Target, a DUF222 domain-containing protein from Streptosporangiales, possibly one domain of a longer chain: MTYAELHALVEAADQNARRVVAQAALLLDLRGRQLSALRNTYPAWDIGHQGDPSGVLWWIAELRQPVTPELVAAGVSRMIRREDAIALAATLAWQTALLHTVRPVL

Binder, starting design, a three-helix miniprotein: SKEELAKVAKEYYDRDMILLKKLVKYYKDHGGSPGALKLIEKTRKIMIKLAFSYQVLSGKLVFQEMVNQINAV

Predicted complex (target, then binder):
């Protein structure tokens, strides 16, 4: 396939994903279900919301265990703040993989 | 319905997995094209969105597994 054809397929994929999220928001209490999904998926993190004075709702995750120097060196964050649930989910997936690579054998 | 939308999300995810593999092949065949890398990164983000939406809609605990599949490509 050419680059132009691949680019067009990626743009179509983007539009399709946007439609799924928009339709889910119409069908569900999306915020509550997203919060439950994150909490069930990443129990090592304390996950919630934080509103700011401008009215923006932030999605917050705080690591339940202490952040050791080894974890800091690996790039693990104590607290993650993102503008939406999907962005937080993507970050948590990455951060959790880091935790698994540096945590002691258990 | 919620179940129908879940199926749609999964179908798009599966279709995009094929696209991601094509993009990675294109990237490798063209000496690590920066343009192709940008499309790969965008497609990964699209697929993560679909994977999370699928878990939210279906109630199945599969998001991390689906992300791991994306990262294996």
């Amino acid at each position: 396939m050419t680059y132009a054809e691949l680019h067009a397929l990626v743009e179509a994929a983007d539009q399709n994903a946007r439609r799924v999220v928009a339709q889910a928001a119409l069908l569900l209490d999306l915020r509550g279900r997203q919060l439950s999904a994150l909490r069930n998926t990443y129990p090592a993190w304390d996950i919630g919301h934080q509103g700011d004075p401008s009215g923006v709702l932030w999605w917050i995750a705080e690591l339940r265990q202490p952040v050791t120097p080894e974890l800091v060196a690996a790039g693990v964050s104590r607290m993650i703040r993102r503008e939406d649930a999907i962005a937080l989910a993507a970050t948590l997936a990455w951060q959790t993989a880091l935790l698994h690579t540096v945590r002691p054998v258990l | 319905s919620k179940e129908e939308l879940a199926k749609v999300a999964k179908e798009y995810y599966d279709r995009d997995m094929i696209l991601l593999k094509k993009l990675v092949k294109y990237y490798k065949d063209h000496g690590g094209s920066p343009g192709a890398l940008k499309l790969i990164e965008k497609t990964r983000k699209i697929m993560i969105k679909l994977a999370f939406s699928y878990q939210v809609l279906s109630g199945k605990l599969v998001f991390q597994e689906m992300v791991n599949q994306i990262n294996a490509v």

The site was mostly helical. One stretch of the target ran from Tyr3 through Leu6, Val10, Ala13, Asn16, Ala17, Val20 and Ala24 to Arg33, Gln34 and Ala37; a second ran from Ala85 to Thr96. Much of this surface was apolar and built from small side chains, with acidic residues at Glu11 and Asp14 and basic ones at Arg18, Arg19 and Arg33.

In the starting model, the binder's helix 1 placed Leu5, Tyr12, Leu19, Leu23 and Tyr26 along the target's first stretch. Helix 2 contributed Leu39, Ile46, Ile48, Leu50 and Phe52, plus Lys42, which paired with the target's Glu11 and Asp14. Loop residue Leu61 met the target's Thr41, and helix 3 brought Phe63, Gln64 and Val67 to Tyr42, Ala89 and Ala93. Every structure here was predicted by computer, and every outcome is a computed score of the modelled interface; nothing was measured. Each variant carried one or two substitutions on the incumbent, meaning the best-ranked design up to that point, at first the starting design.

Mutation: Leu5Gly; predicted binding call: greatly weakened relative to the incumbent, which stayed in place. Leu5, on helix 1, had rested against the target's Val20, Gln23, Ala24 and Leu27. Gly5 kept no lasting contact with any of them. Binder Leu57 picked up Ala24, while Lys49 let go of Val21. The likely reason is size: glycine has no side chain with which to cover this apolar patch.

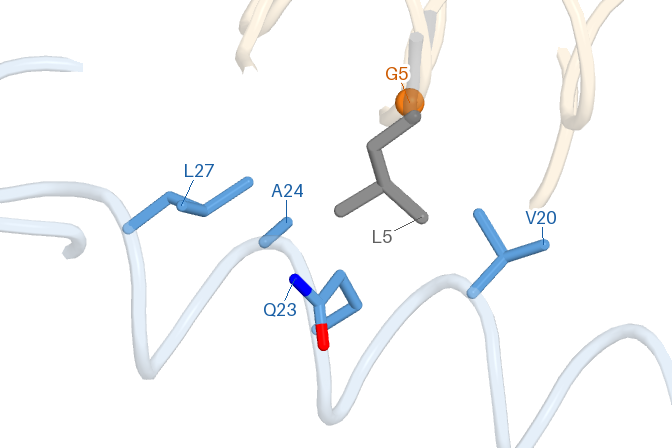
Close-up of Leu5Gly, with the old side chain in gray, the new one in orange and the target's Val20, Gln23, Ala24 and Leu27 in blue. Here and below, any dashes link polar atoms that lie close in one sampled model; only those that persist from model to model count as bonds in the text.

Leu19Ile with Phe52Tyr, when placed in the incumbent, was predicted to leave binding about where it was, and the pair was not carried forward. On helix 1, Ile19 kept the target's Leu9 but lost Val10. On helix 2, Tyr52 held Gln34, Leu38, Ile86 and Ala89, lost Ala37 and Ala85, and gained a hydrogen bond from its side chain to the backbone of Gln34. Leu57 gained Ala24, while Leu39 lost Leu6 and Lys49 lost Val21. Perhaps the tyrosine's new polar bond offset some of the lost apolar contact, but the two substitutions were not separated.

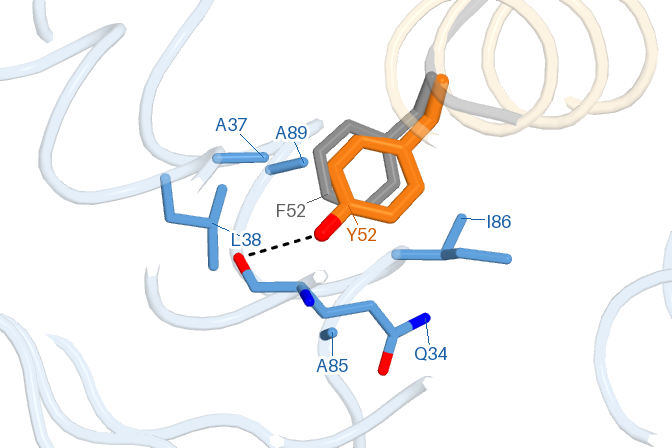
Close-up of Phe52Tyr with the target's Gln34, Ala37, Leu38, Ala85, Ile86 and Ala89.

In our computational screen, Tyr12Val was predicted to weaken binding, and the incumbent was kept. Tyr12, on helix 1, had lain across the target's Asn16 and Val20. Val12 only grazed Asn16 and no longer reached Val20. Lys22 also lost its contact with Met1, though Leu57 gained one with Ala24. Valine's smaller side chain probably left part of this surface uncovered.

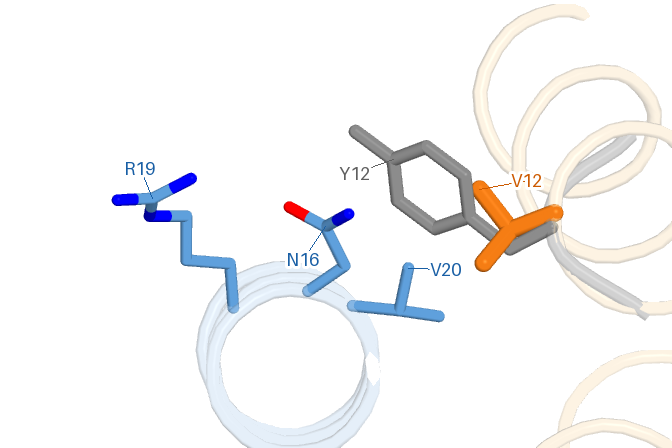
Close-up of Tyr12Val with the target's Asn16, Arg19 and Val20.

Introduce Ser33Asp and what you get is a large predicted improvement in binding; this variant became the new incumbent. Residue 33 lies in the loop between helices 1 and 2. The serine had no lasting contact with the target, and the aspartate made only a marginal one with Tyr3. Elsewhere, binder Lys49 came near the target's Arg18, a pairing of like charges that would not be expected to help. The contacts therefore do not explain the size of the gain.

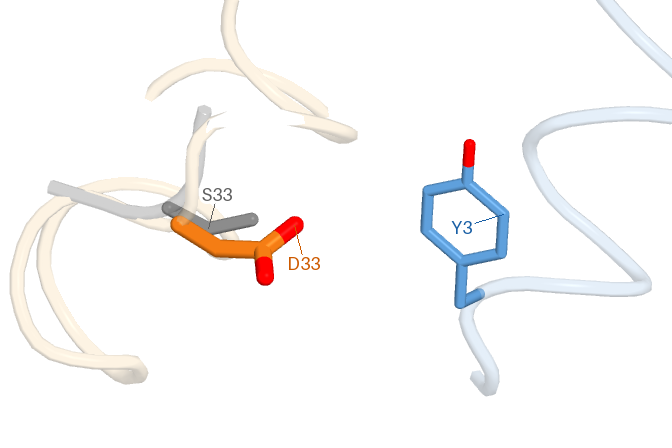
Close-up of Ser33Asp with the target's Tyr3.

The Leu5Gly, Ile48Val form of the binder was predicted to grip the target much less tightly, so the Ser33Asp design remained the incumbent. Gly5 barely met Val20 and Gln23, and Ala24 and Leu27 were lost. On helix 2, Ile48 had touched the target's Ala90, but Val48 kept no steady contact. The whole binder settled into a shifted position: Lys2 left Leu28 and Arg33 and came near Arg31, Lys49 lost Ala17, and Leu23 gained Val10. The missing leucine side chain at position 5 is a plausible contributor, since glycine had also fared badly there alone; the share due to Ile48Val is unknown.

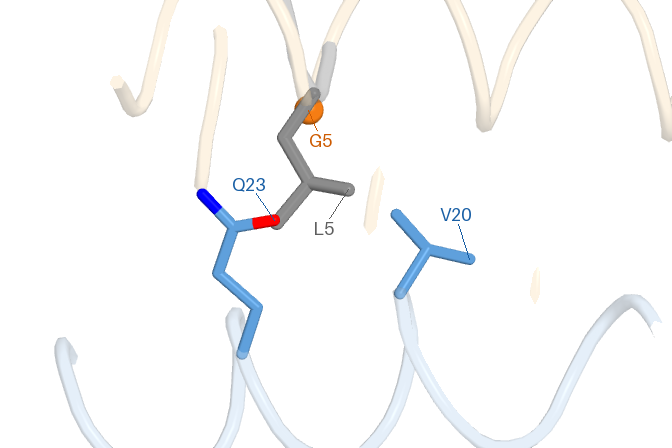
Close-up of Leu5Gly, the old binder laid onto the new pose, with the target's Val20 and Gln23.

From what the model says, Thr43Tyr with Leu50Val likely diminishes binding by a large margin, and the incumbent stood. Both positions are on helix 2. Thr43 had only brushed the target's Val10; Tyr43 lay against Val10 and Ala13. Val50 kept Ala17 but lost Val20, which Leu50 had covered. Farther off, Leu19 lost Val10, and Lys42 lost both its packing and its salt bridge with Asp14. Losing that attraction between opposite charges may have outweighed the tyrosine's new contacts, though the pair cannot be split.

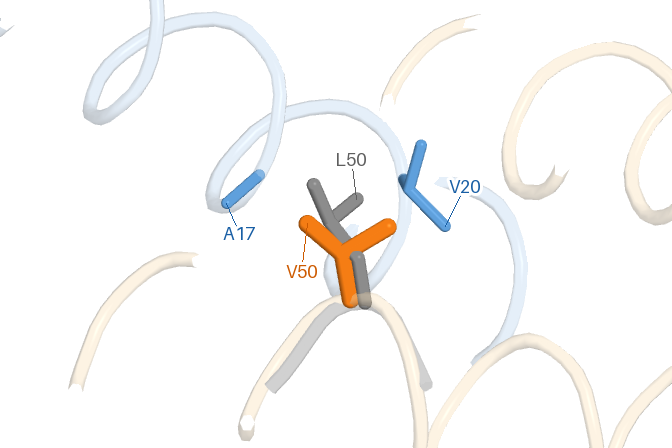
Close-up of Leu50Val with the target's Ala17 and Val20.

Mutation: Tyr12Leu, Phe63Val; predicted binding call: weakened relative to the incumbent, which was retained. Leu12 kept Asn16 but not Val20. On helix 3, Phe63 had met the target's Tyr42 and Ala89, and Val63 held neither. The binder again shifted: Lys2 exchanged Leu28 and Arg33 for Leu27 and Arg31, Leu5 lost Ala24, and Leu23 gained Val10. Both new side chains are smaller and lack an aromatic ring, which may account for the thinner coverage; which one mattered more is unresolved.

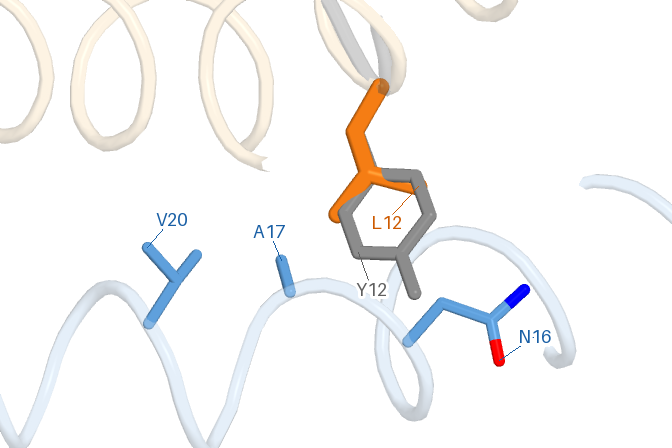
Close-up of Tyr12Leu, the old binder laid onto the new pose, with the target's Asn16, Ala17 and Val20.

Lys2Arg with Ala9Val, when placed in the incumbent, was predicted to shift binding unfavorably and strongly, so neither substitution was kept. Both sit on helix 1. Lys2 had touched Leu28 while lying near the like-charged Arg33; Arg2 gave up Leu28 and lay against Arg33 instead. Val9 turned a marginal contact with Val20 into a firm one, and Leu23 gained Val10. Against that, Leu50 lost Val20, and Lys49 lost Ala17 along with its closeness to Arg18. Arginine carries the same positive charge as lysine, so repulsion near Arg33 may have persisted, but the pair leaves the cause open.

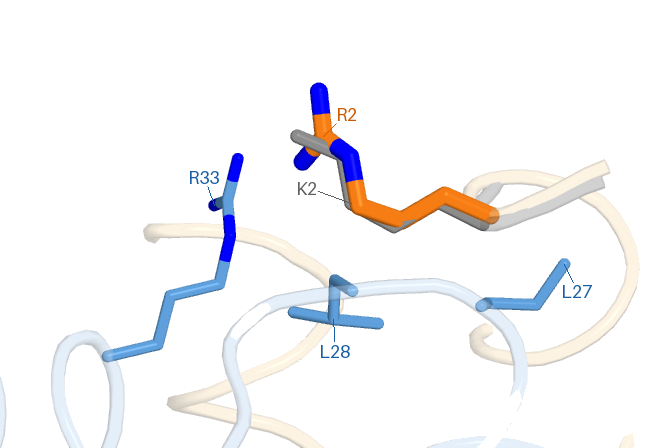
Close-up of Lys2Arg with the target's Leu27, Leu28 and Arg33.

In our computational screen, Glu41Lys was predicted to weaken binding greatly, and the incumbent was unchanged. Residue 41, on helix 2, had no lasting target contact as glutamate or as lysine. Leu23 gained Val10, and Lys49 moved away from the like-charged Arg18, neither of which looks harmful. The substitution reversed a charge, but the listed contacts do not show why that should cost so much.

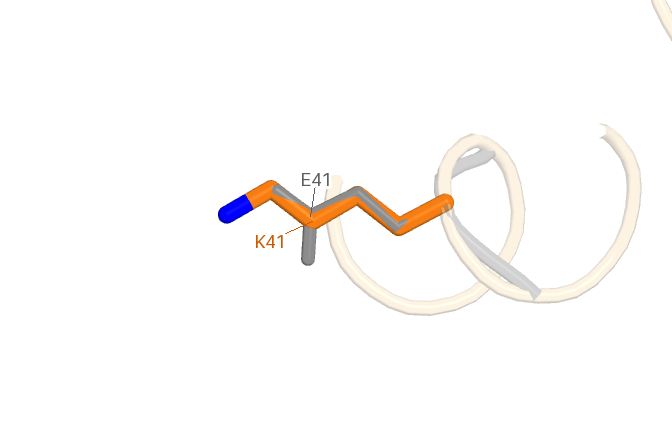
Close-up of Glu41Lys, with no target residue close enough to be drawn.

Introduce Ala36Tyr and what you get is a large predicted decline in binding; the incumbent held. Ala36, near the start of helix 2, had only skimmed the target's Tyr3. Tyr36 covered Tyr3 and Leu6, yet neighboring contacts were rearranged. Binder Tyr26 lost Tyr3 and formed a side-chain hydrogen bond to the backbone of Met1, and Leu50 lost Val20. The bulk of the new ring may have displaced contacts that the small alanine had allowed.

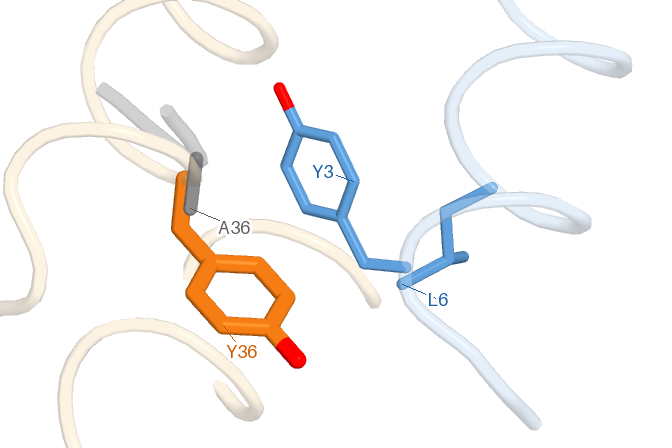
Close-up of Ala36Tyr with the target's Tyr3 and Leu6.

The Leu61Met form of the binder was predicted to grip the target less tightly, and it was set aside. Leu61, in the loop before helix 3, had rested on the target's Thr41. Met61 kept that contact and added Asn40. Both side chains are apolar, and nothing was lost in the listed contacts, so they do not account for the decline.

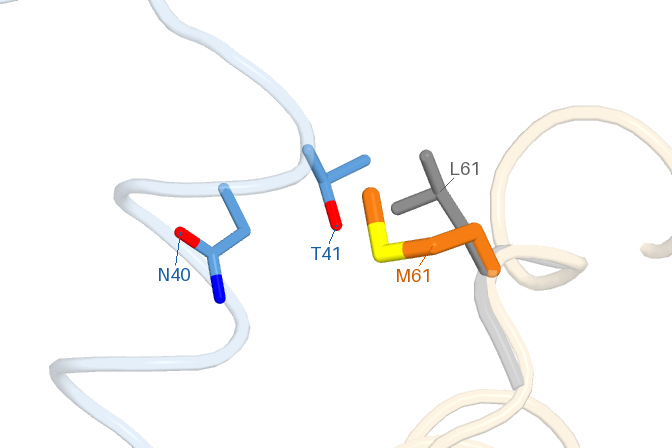
Close-up of Leu61Met with the target's Asn40 and Thr41.

From what the model says, Val56Asn likely diminishes binding, and valine stayed in the incumbent. Val56, on helix 2, had touched the target's Arg33 and Gln34; Asn56 kept only Gln34. Leu23 gained Val10 and Leu57 gained Leu28, but Lys49 lost Ala17 and Val21 while also moving away from Arg18. The likeliest reading is that exchanging an apolar side chain for a polar one cost some of the packing around this position.

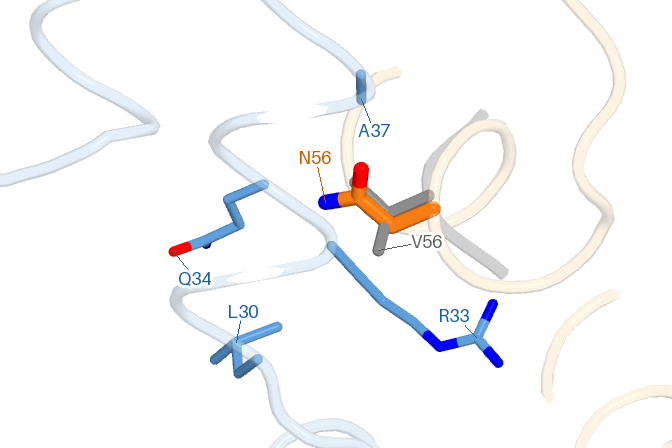
Close-up of Val56Asn with the target's Leu30, Arg33, Gln34 and Ala37.

Mutation: Gln64His; predicted binding call: weakened relative to the incumbent, which kept its glutamine. On helix 3, Gln64 had hydrogen-bonded to the target's Tyr42 and lain against Tyr42 and Ala93. His64 preserved all of this and added Thr96. The contact list looked fuller, yet the prediction was worse, and the contacts offer no reason.

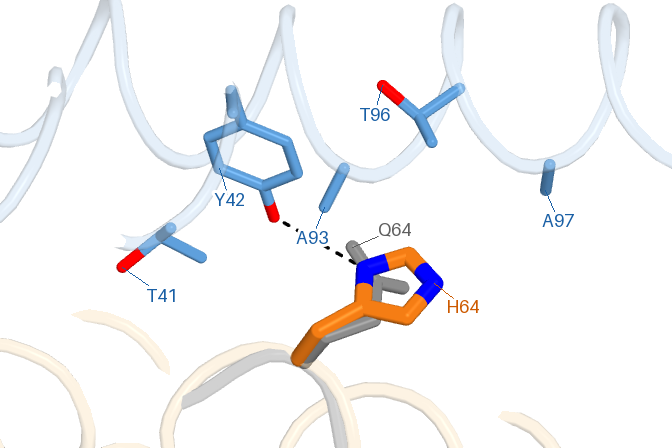
Close-up of Gln64His with the target's Thr41, Tyr42, Ala93, Thr96 and Ala97.

Tyr12Trp with Leu39Pro, when placed in the incumbent, was predicted to shift binding unfavorably by a large margin, and neither was retained. Trp12 still covered Asn16 and Val20. Leu39, on helix 2, had reached Tyr3, Leu6, His7 and Val10, whereas Pro39 kept only Tyr3. The binder's Gly35 backbone gained a hydrogen bond to Tyr3. The apolar contact lost at position 39 is the more visible damage, but tryptophan's own effect was not isolated.

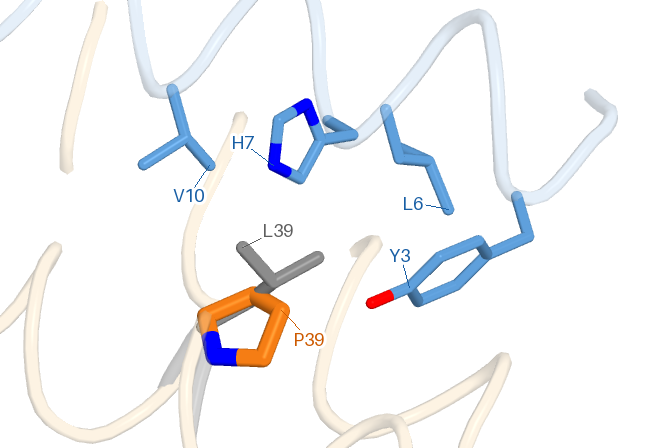
Close-up of Leu39Pro with the target's Tyr3, Leu6, His7 and Val10.

In our computational screen, Asp29Glu with Ser53Thr was predicted to strengthen binding, and the pair was carried forward as the new incumbent. Residue 29, on helix 1, lacked lasting target contact before and after, and its negative charge was unchanged. On helix 2, Ser53 had grazed Val20 and Val21; Thr53 grazed Ala24 and Ile86 as well. Gln64, itself unaltered, gained a side-chain hydrogen bond to the backbone of Ala93. Threonine's slightly larger side chain may have suited the small apolar surroundings, but credit cannot be divided between the two substitutions.

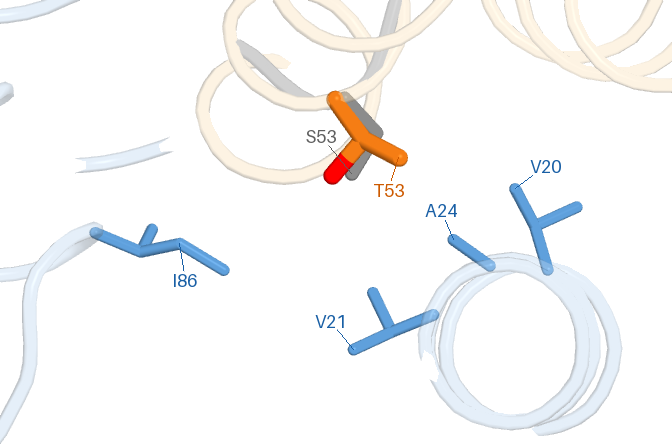
Close-up of Ser53Thr with the target's Val20, Val21, Ala24 and Ile86.

Introduce Phe52Leu with Val56Phe and what you get is a large predicted decline in binding; the incumbent remained. Phe52 had spread over Gln34, Ala37, Leu38, Ala85, Ile86 and Ala89, and Leu52 kept no lasting contact with the target. Phe56 left Arg33 and Gln34 for Ala24. Phe63 gained Ala25 and Leu28, and Ile70 gained Val21, while Lys2 lost Leu28 and Arg33 and Ile48 lost Ala90. Leucine lacks the broad aromatic ring that had filled this pocket, a likely part of the loss, although Val56Phe may have contributed.

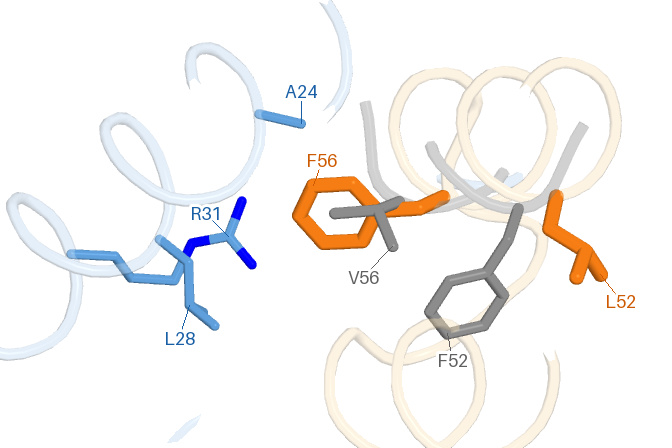
Close-up of Phe52Leu and Val56Phe, the old binder laid onto the new pose, with the target's Ala24, Leu28 and Arg31.

The Leu61Asp, Gln64Asp form of the binder was predicted to grip the target much less tightly, and the incumbent was kept. Asp61 merely skimmed Thr41, where Leu61 had made firm contact. Asp64 retained the hydrogen bond to Tyr42 and lay against that residue, but lost both its packing on Ala93 and its bond to the Ala93 backbone. Val67 lost Ala93 too. Aspartate is shorter than glutamine and more polar than leucine, which may explain the thinner contact; the two effects were not separated.

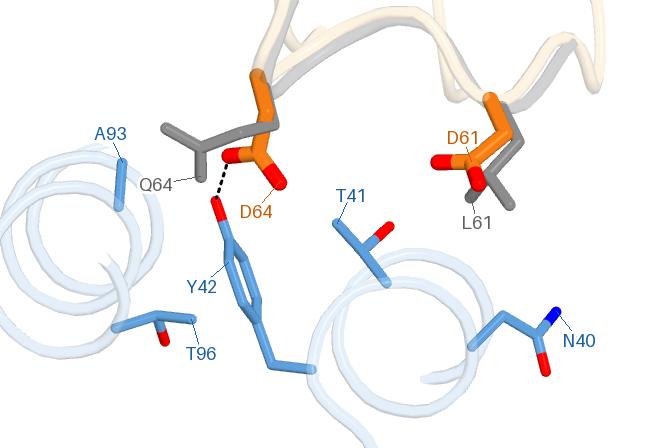
Close-up of Gln64Asp and Leu61Asp with the target's Asn40, Thr41, Tyr42, Ala93 and Thr96.

From what the model says, Leu39Phe likely has almost no effect on binding, and the incumbent kept its leucine. By this stage Leu39 met the target's Tyr3, His7 and Val10, and Phe39 met the same residues. Both side chains are apolar and large enough to cover them, consistent with the near-tie.

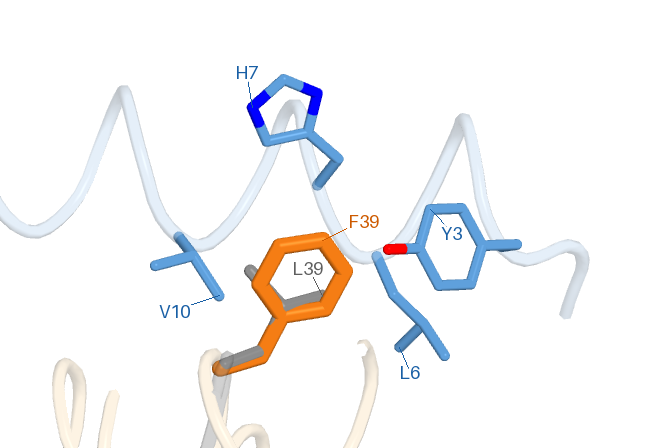
Close-up of Leu39Phe with the target's Tyr3, Leu6, His7 and Val10.

Mutation: Asp16Ala, Lys49Met; predicted binding call: greatly weakened relative to the incumbent, which stood. On helix 1, Asp16 had brushed the target's Ala13, and Ala16 did not. On helix 2, Met49 kept Ala17, Val21 and Ile86 and removed the like charge near Arg18. Even so, Leu50 lost Val20, and Gln64 lost its bond to the Ala93 backbone. Those distant losses may have contributed, but the pair does not show which substitution set them off.

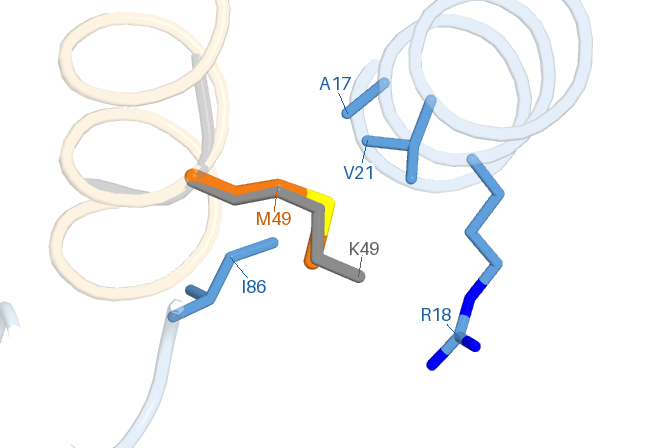
Close-up of Lys49Met with the target's Ala17, Arg18, Val21 and Ile86.

The best design overall was therefore the start plus Ser33Asp, Asp29Glu and Ser53Thr, predicted to be far better than the original: SKEELAKVAKEYYDRDMILLKKLVKYYKEHGGDPGALKLIEKTRKIMIKLAFTYQVLSGKLVFQEMVNQINAV

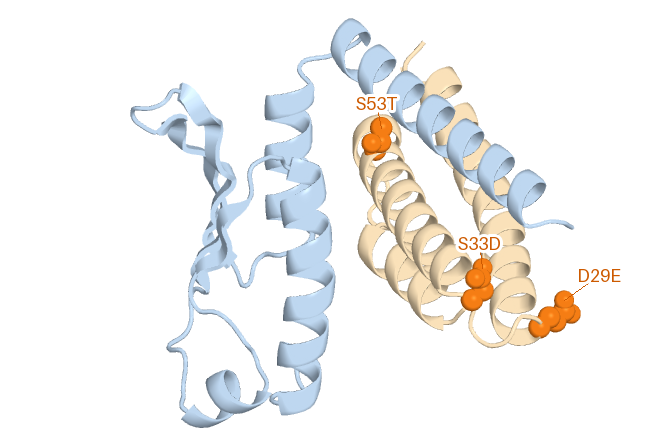
The whole final complex, with the target in pale blue, the binder in pale orange and the side chains that differ from the start as orange spheres.

Taken together, the predictions favor a binder that covers this target's small apolar residues with well-fitted apolar side chains. Leucine at position 5 is the clearest case, since glycine there was costly alone and again in a pair. Position 12 favors tyrosine over the smaller valine; leucine and tryptophan were tried only alongside other changes. Position 39 accepts leucine or phenylalanine about equally, while proline appeared only in a pair that fell sharply. At position 52 a broad aromatic ring looks valuable: tyrosine was tolerated in its pair, and leucine lost the surface in another.

Toward the far end of the site, the predictions favor valine at 56 over asparagine, leucine at 61 over methionine, and glutamine at 64 over histidine, where it can bond to Tyr42 and the Ala93 backbone. Aspartates at 61 and 64 together did badly. Lys42 suits the acidic pair Glu11 and Asp14, although it was never itself replaced. Lys49 is best left alone for now, because removing its like charge near Arg18, together with Asp16Ala, brought no gain.

What to avoid is cavities at the apolar positions and extra bulk at Ala36, where added contact came with a large predicted loss. Residues that scarcely touch the target also deserve care: aspartate at 33 was strongly favored and lysine at 41 strongly disfavored, for reasons the contacts do not reveal. More contact was not reliably better, and whether any of these designs truly binds remains unknown.